Side Chain Choices for a Nanobody Against an ANR Family Regulator

The surface this nanobody covers is almost entirely helical, with aromatic, leucine and methionine side chains lying among charged and polar ones. It belongs to an ANR family transcriptional regulator from Enterobacterales. Every structure and binding outcome here is a prediction, with no experimental measurement behind it.

The target: MAFINNDSPLYFRAARDAIRLEQAGKYFEAATAWLQAHRLARTRNNQIWSERRSDFCMKQLKREMYKGTSNEQST

The starting nanobody: QWQLVESGGGLVQAGGSLRLSCTASGFTFSDAYMGWYRQTAGNEREWVAFILDDGVTNYADSVKGRFTISRDNAKNTVYLQMNSLKPEDTAVYYCAAASGKYRYASWGQGTPVTVSS

Predicted starting complex, target first:
Amino acid sequence: MAFINNDSPLYFRAARDAIRLEQAGKYFEAATAWLQAHRLARTRNNQIWSERRSDFCMKQLKREMYKGTSNEQST
Amino acid sequence: QWQLVESGGGLVQAGGSLRLSCTASGFTFSDAYMGWYRQTAGNEREWVAFILDDGVTNYADSVKGRFTISRDNAKNTVYLQMNSLKPEDTAVYYCAAASGKYRYASWGQGTPVTVSS
């Protein structure tokens, strides 16, 4: 089967949650959800997409952490 | 494959302190981003803190100044030091891990924390 619906409802739920979290700027949660979606993905397109989105979220997380934690130093 | 085991939860008085631990196995811990979440019955889980592979940390506003996340890569363990605890901190605390290198994300089974007034 070459149809998009070859992936399970669990994949699409995880990806939908990841999109919502990413759009809310919650990049740790989004990366976690994209990686979960990646583990569930069966089609090559969904594997590639979820992988690329997880990489993006990991990069954004690191960027946001440096902006949001400049006041926190080891004591 | 990946396992996250929380410990250190329990009952504590308001104003007290508690240290949660999460030991990871089945992956290279030093490459992972680690975090803590919490959840009360009937509510959505809430992000608490996380620490990147390079040691950079961040916290939810509700816990800043009271909670400290740290990691010990030699022991594959992340810690959450919780000080000045309040009854509203009562929740099940979940360890979470993510790794882009291994393309993996996992949650622990949770450790309950109860803060009595």

Residues are numbered sequentially along each chain, without an antibody numbering scheme. Substitutions are always in the nanobody, whose binding loops are CDR1, CDR2 and CDR3. Each mutant is made from and compared with the parent, meaning the best design so far.

Q: What happens with Asn58 to Trp in CDR2, plus Arg103 to Met and Ala105 to Val in CDR3?

A: The mutant is predicted to bind far more weakly. In the parent, these positions meet the target's Met65, Glu51 and Thr32 respectively, with Arg103 forming a salt bridge. Methionine cannot replace that charge, but the mutant has no reliable placement, so the cause remains open.

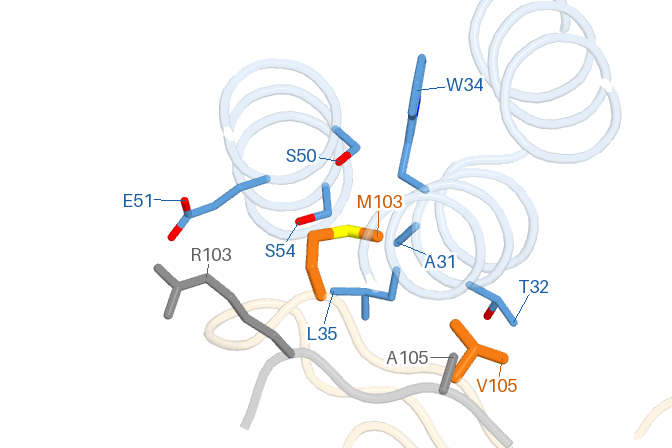
Arg103 to Met and Ala105 to Val are overlaid on the parent's pose near target Thr32, Leu35 and Glu51, with old side chains gray, new ones orange and target residues blue. Dashes in these pictures mark polar contacts in a single prediction; the text follows the consensus of the predictions, so the two can differ.

Q: How about Asp54 to Trp and Asn58 to Leu in CDR2, with Ala105 to Asn?

A: It underperforms badly in silico, and its position on the target is uncertain. Removing the Asp54 carboxylate, which hydrogen bonds to target Tyr66, may contribute.

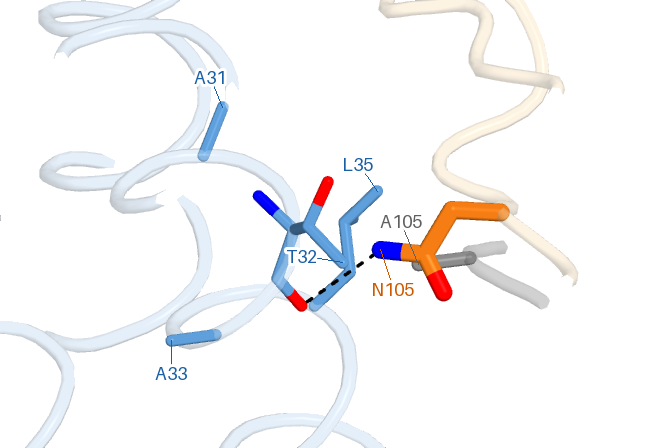
Ala105 to Asn is shown beside target Thr32 and Leu35.

Q: What comes of Val56 to Pro in CDR2, with Tyr104 to Leu and Ala105 to Gly in CDR3?

A: This mutant is predicted to bind more tightly and becomes the parent. Pro56 keeps valine's contact with target Tyr66, while Leu104 only grazes the surface, as tyrosine does. Gly105 trades packing against target Thr32 for a backbone hydrogen bond to Gln36, perhaps because glycine lets the chain approach closer. The nanobody's Tyr33 also gains a hydrogen bond to the backbone of target Met58, and its Asp54 a salt bridge to target Lys62. No single substitution can take the credit.

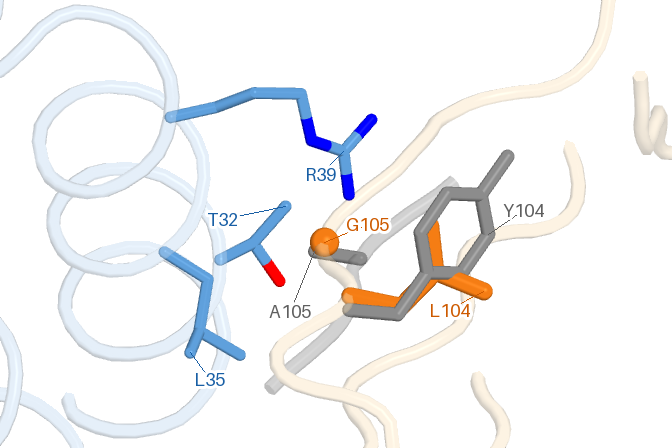
Ala105 to Gly and Tyr104 to Leu appear with target Thr32, Leu35 and Arg39.

Q: And Asn58 to Lys with Arg103 to Leu?

A: The pair outperforms the parent in silico, and both are carried forward. Lys58 still rests on target Met65. Leu103 gives up the salt bridge but keeps packing against target His38 and Glu51, and adds Leu35. That nonpolar contact may repay the lost charge pair.

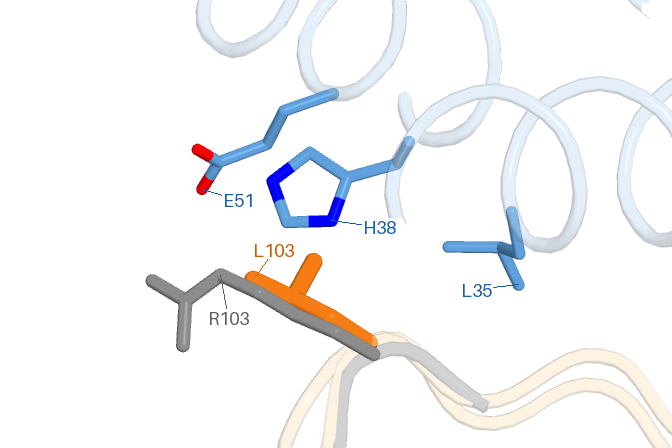
Arg103 to Leu is shown among target Leu35, His38 and Glu51.

Q: What about Tyr33 to Met in CDR1, with Ala97 to Tyr and Leu104 to Ile in CDR3?

A: Predicted binding is much weaker, with no dependable pose. Tyr33 spans the target's Phe28, Met58, Leu61 and Lys62, so losing its ring is plausibly costly. The other two positions make only glancing contact in the parent, though tyrosine needs far more room than alanine.

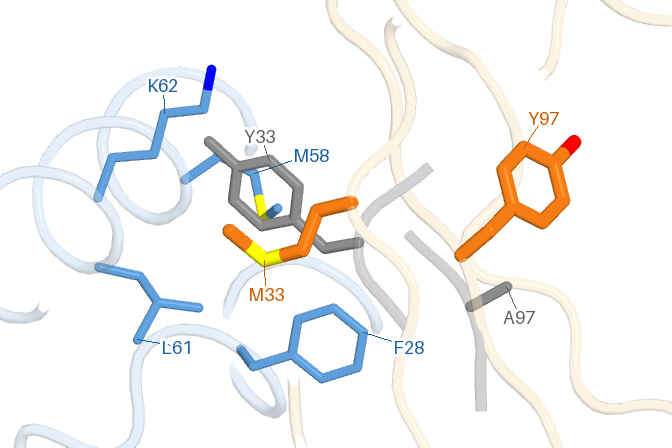
Tyr33 to Met and Ala97 to Tyr appear with target Phe28, Met58, Leu61 and Lys62.

Q: How do Gly35 to Ile in CDR1 and Pro56 to Tyr fare?

A: They underperform heavily in silico, and no clear binding arrangement emerges. In the parent, Gly35 skims target Phe28 and Pro56 lies against target Tyr66. Either bulky replacement could crowd its aromatic neighbor.

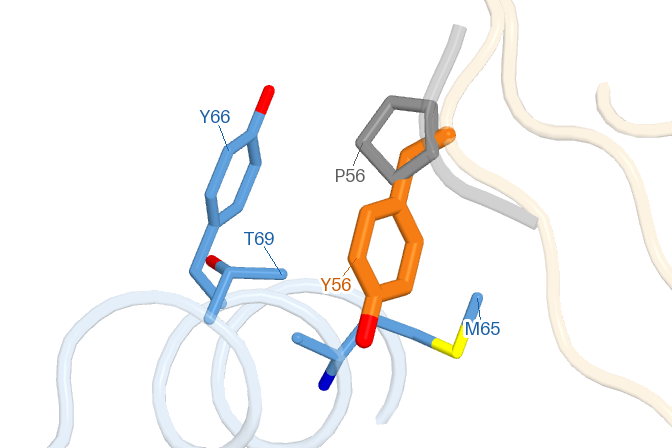
Pro56 to Tyr is overlaid on the parent's pose near target Met65 and Tyr66.

Q: What follows from Asp53 to Gly in CDR2, with Ala96 to Phe and Leu103 to Pro in CDR3?

A: The mutant is predicted to bind far more weakly and cannot be placed with confidence. All three are suspects. Glycine removes a salt bridge to target Lys62, phenylalanine adds bulk where alanine already meets target Phe28, and proline may distort CDR3.

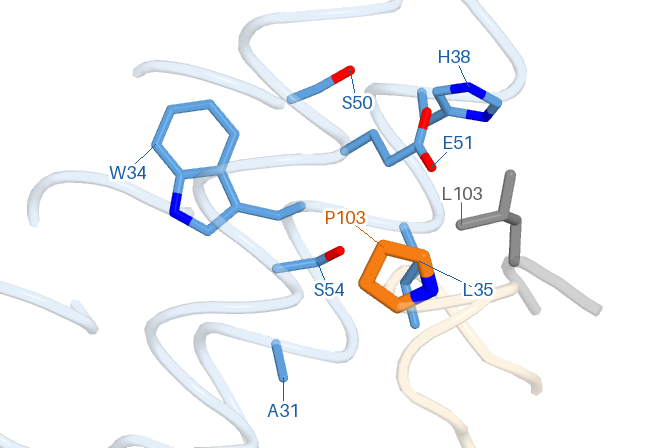
Leu103 to Pro is overlaid on the parent's pose beside target Leu35, His38 and Glu51.

Q: What do Leu52 to Gln and Thr57 to Met do in CDR2?

A: They greatly weaken predicted binding. Leu52 lies against target Lys62 and Met65, whereas Gln52 keeps only Met65, and position 57 stays peripheral. The nanobody's Asp53 and Asp54 both lose their salt bridges to Lys62, and the hydrogen bond to target Tyr66 goes too. Leucine may help hold this polar network in place.

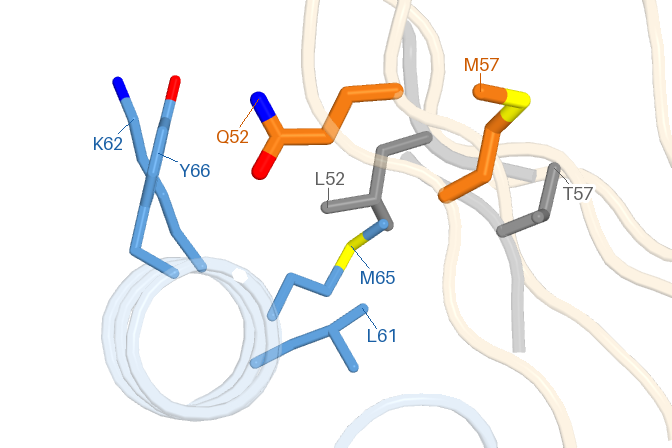
Leu52 to Gln and Thr57 to Met are shown with target Lys62, Met65 and Tyr66.

Q: How about Leu52 to Tyr, with Gly100 to Phe in CDR3?

A: This mutant underperforms in silico. Tyr52 leaves target Lys62, packs against Met65 and Tyr66, and hydrogen bonds to the Met65 backbone. Phe100 covers target Met58, Leu61, Lys62 and Met65, far more than glycine reaches. However, the nanobody shifts, and its Tyr33 moves off target Phe28, Met58 and Leu61 toward Met65 and Tyr66. The new contacts apparently do not make up for the old.

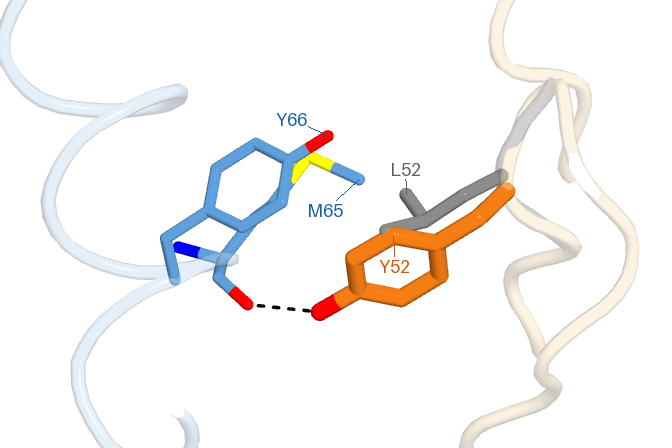
Leu52 to Tyr appears near target Met65 and Tyr66, with the parent overlaid on the mutant's pose.

Q: And Leu52 to Arg with Lys58 to Arg?

A: Binding is predicted to be much weaker, with no trustworthy pose. Both original residues touch target Met65. Arg52 would also bring positive charge near target Lys62, a possible source of repulsion.

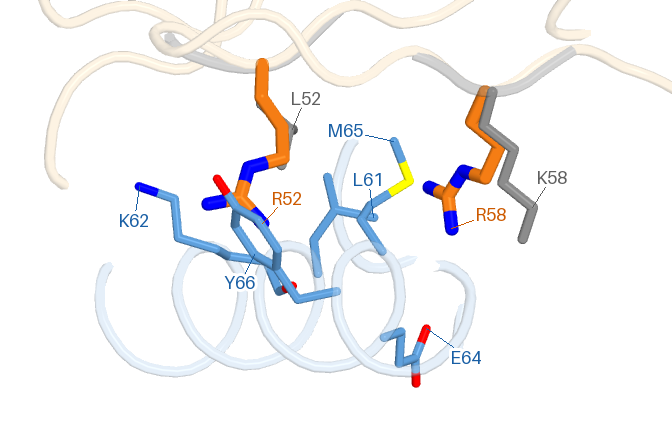
Leu52 to Arg and Lys58 to Arg are overlaid on the parent's pose near target Lys62, Glu64 and Met65.

Q: What happens with Phe50 to Ile in CDR2 and Leu104 to Arg?

A: The mutant is predicted to bind more tightly and takes over as parent. Ile50 retains target Phe28 and Met65 but loses Leu61. Arg104 exchanges a faint contact with target Leu35 for packing against Arg39, despite their like charges. Arginines can stack, but these contacts do not clearly explain the gain.

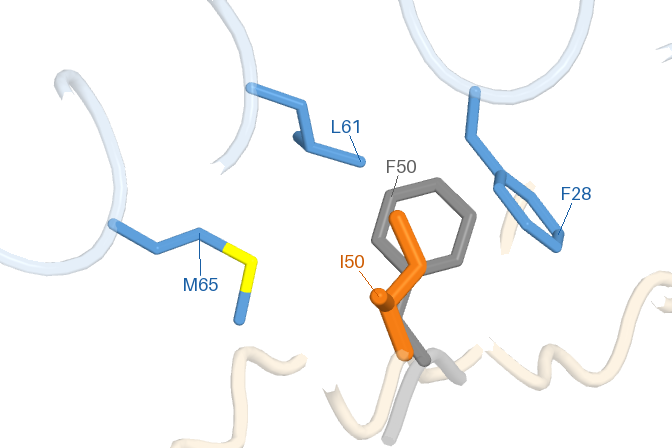
Phe50 to Ile is shown with target Phe28, Leu61 and Met65.

Q: What comes of Tyr33 to Trp with Ile50 to Phe?

A: It underperforms by a wide margin in silico. Phe50 regains target Leu61, but Trp33 loses target Phe28 and the hydrogen bond to Met58. The nanobody's Asp53 salt bridge also disappears, although its Glu44 gains one with target Lys26. The larger ring may fit poorly, but the reversal at position 50 could share the blame.

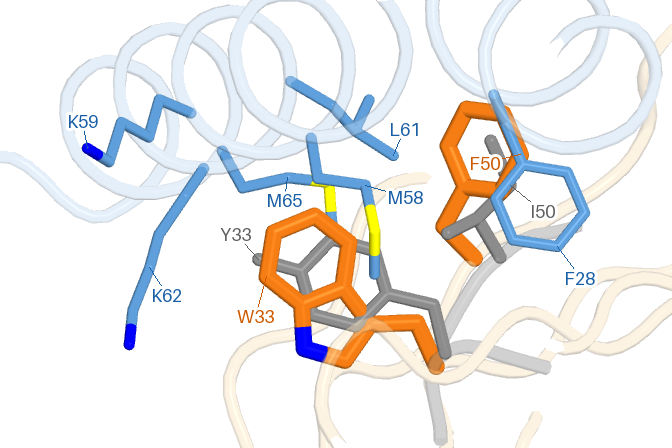
Tyr33 to Trp and Ile50 to Phe appear among target Phe28, Met58, Leu61 and Lys62.

Q: How do Leu103 to Ile and Arg104 to Leu fare?

A: The mutant is predicted to bind far more weakly. Ile103 holds target Leu35 but loses His38 and Glu51, while Leu104 lets go of target Arg39. The nanobody's Tyr33 also loses its hydrogen bond and its contact with target Lys62. Shape may matter at position 103, since isoleucine branches closer to the backbone than leucine.

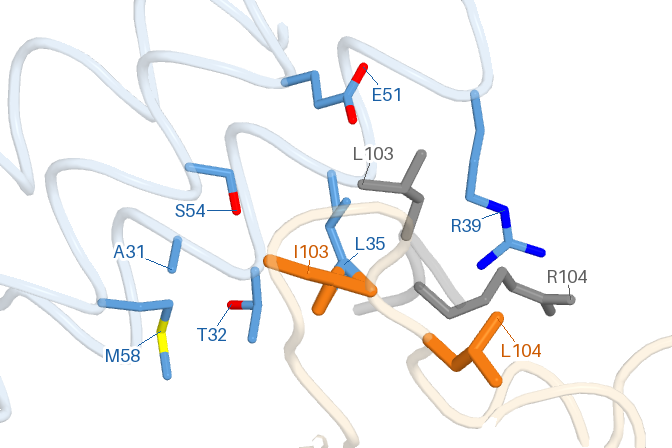
Leu103 to Ile and Arg104 to Leu are shown with target Leu35, Arg39 and Glu51.

Q: What about Leu103 to Pro with Gly105 to Val?

A: Predicted binding falls sharply, and the pose is unresolved. Proline lacks leucine's reach, and valine may obstruct the backbone's approach to target Gln36.

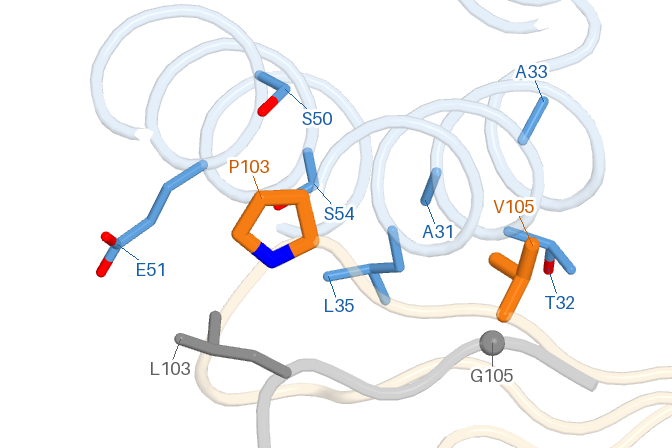
Leu103 to Pro and Gly105 to Val are overlaid on the parent's pose near target Thr32, Leu35 and Glu51.

Q: What do Thr57 to Trp in CDR2 and Ser99 to Met in CDR3 bring?

A: The mutant underperforms severely in silico. Before and after, position 57 only brushes target Met65, and position 99 target Leu35 and Met58. Yet the nanobody shifts, separating its Ala98, Arg104 and Trp107 from target Phe28, Arg39 and Thr32 respectively. The local contacts do not reveal why.

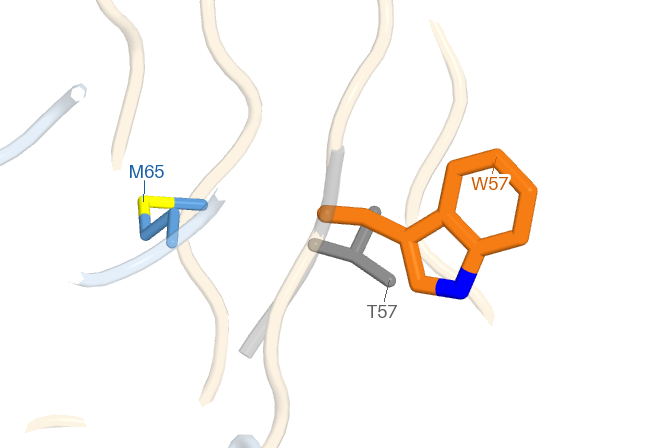
Thr57 to Trp appears beside target Met65.

Q: And Tyr33 to Met with Asp53 to Trp?

A: This pair is predicted to bind much more weakly. Met33 keeps target Phe28, Met58 and Leu61 but loses Lys62 and the hydrogen bond. Trp53 leans on target Lys62 in place of a salt bridge, and the bridge from nanobody Asp54 vanishes too. Leaving that lysine without its acidic partners probably contributes.

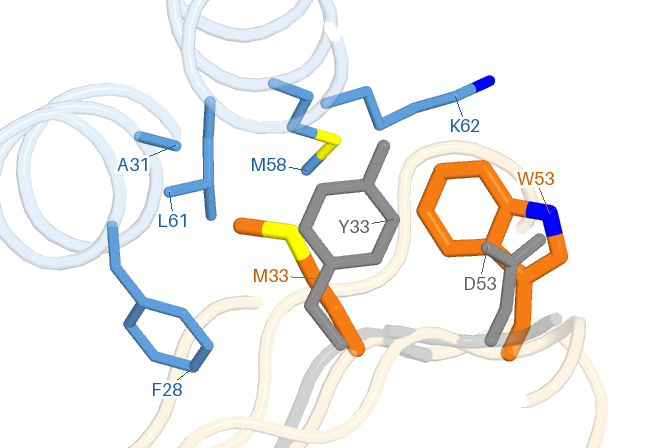
Tyr33 to Met and Asp53 to Trp are shown with target Phe28, Met58, Leu61 and Lys62.

Q: What follows from Tyr33 to Phe, Gly35 to Ser and Gly105 to Ala?

A: Predicted binding is essentially unchanged, and the parent stays. Phe33 preserves tyrosine's packing without its hydrogen bond, and Ser35 makes fuller contact with target Phe28. Ala105 swaps the bond to target Gln36 for packing against Thr32 and Leu35. The ring at position 33 seems more important than its hydroxyl, although gains and losses may cancel.

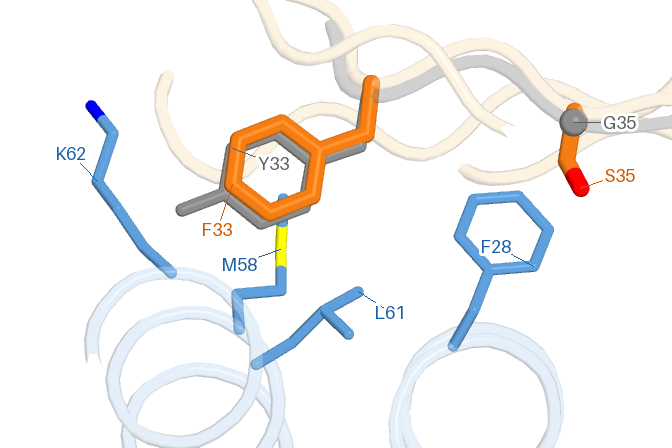
Tyr33 to Phe and Gly35 to Ser appear with target Phe28, Met58, Leu61 and Lys62.

The best design of the series carries Phe50 to Ile, Val56 to Pro, Asn58 to Lys, Arg103 to Leu, Tyr104 to Arg and Ala105 to Gly. It is predicted to bind far more tightly than the starting nanobody, with a confidently modelled interface.

Its sequence: QWQLVESGGGLVQAGGSLRLSCTASGFTFSDAYMGWYRQTAGNEREWVAIILDDGPTKYADSVKGRFTISRDNAKNTVYLQMNSLKPEDTAVYYCAAASGKYLRGSWGQGTPVTVSS

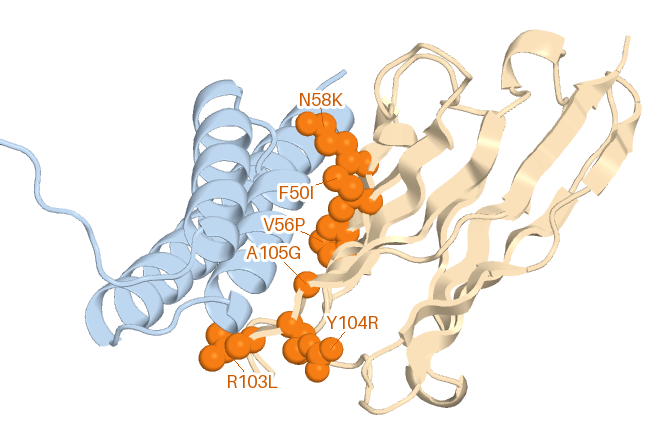
The whole complex shows the target in pale blue and the nanobody in pale orange, with side chains that differ from the start as orange spheres.

So what does this target want? The predictions favor a tyrosine or phenylalanine ring at nanobody position 33, covering target Phe28, Met58, Leu61 and Lys62. The nanobody's Tyr37, Ile50, Ala96 and Ala98 complete the packing around Phe28. In CDR2, they favor a nonpolar Leu52 beside acidic Asp53 and Asp54, which pair with target Lys62, while Pro56 and Lys58 rest on target Tyr66 and Met65.

In CDR3, they favor leucine at 103, reaching target Leu35, His38 and Glu51, and glycine or alanine at 105. Arginine at 104 is accommodated against target Arg39, and framework Trp107 covers target Thr32.

The predictions argue against replacing Leu52 or the two aspartates, putting methionine or tryptophan at 33, putting proline or isoleucine at 103, and adding large side chains at 35, 57, 96, 97, 99 or 100. Since every mutant combines substitutions, these preferences remain inferences about individual positions.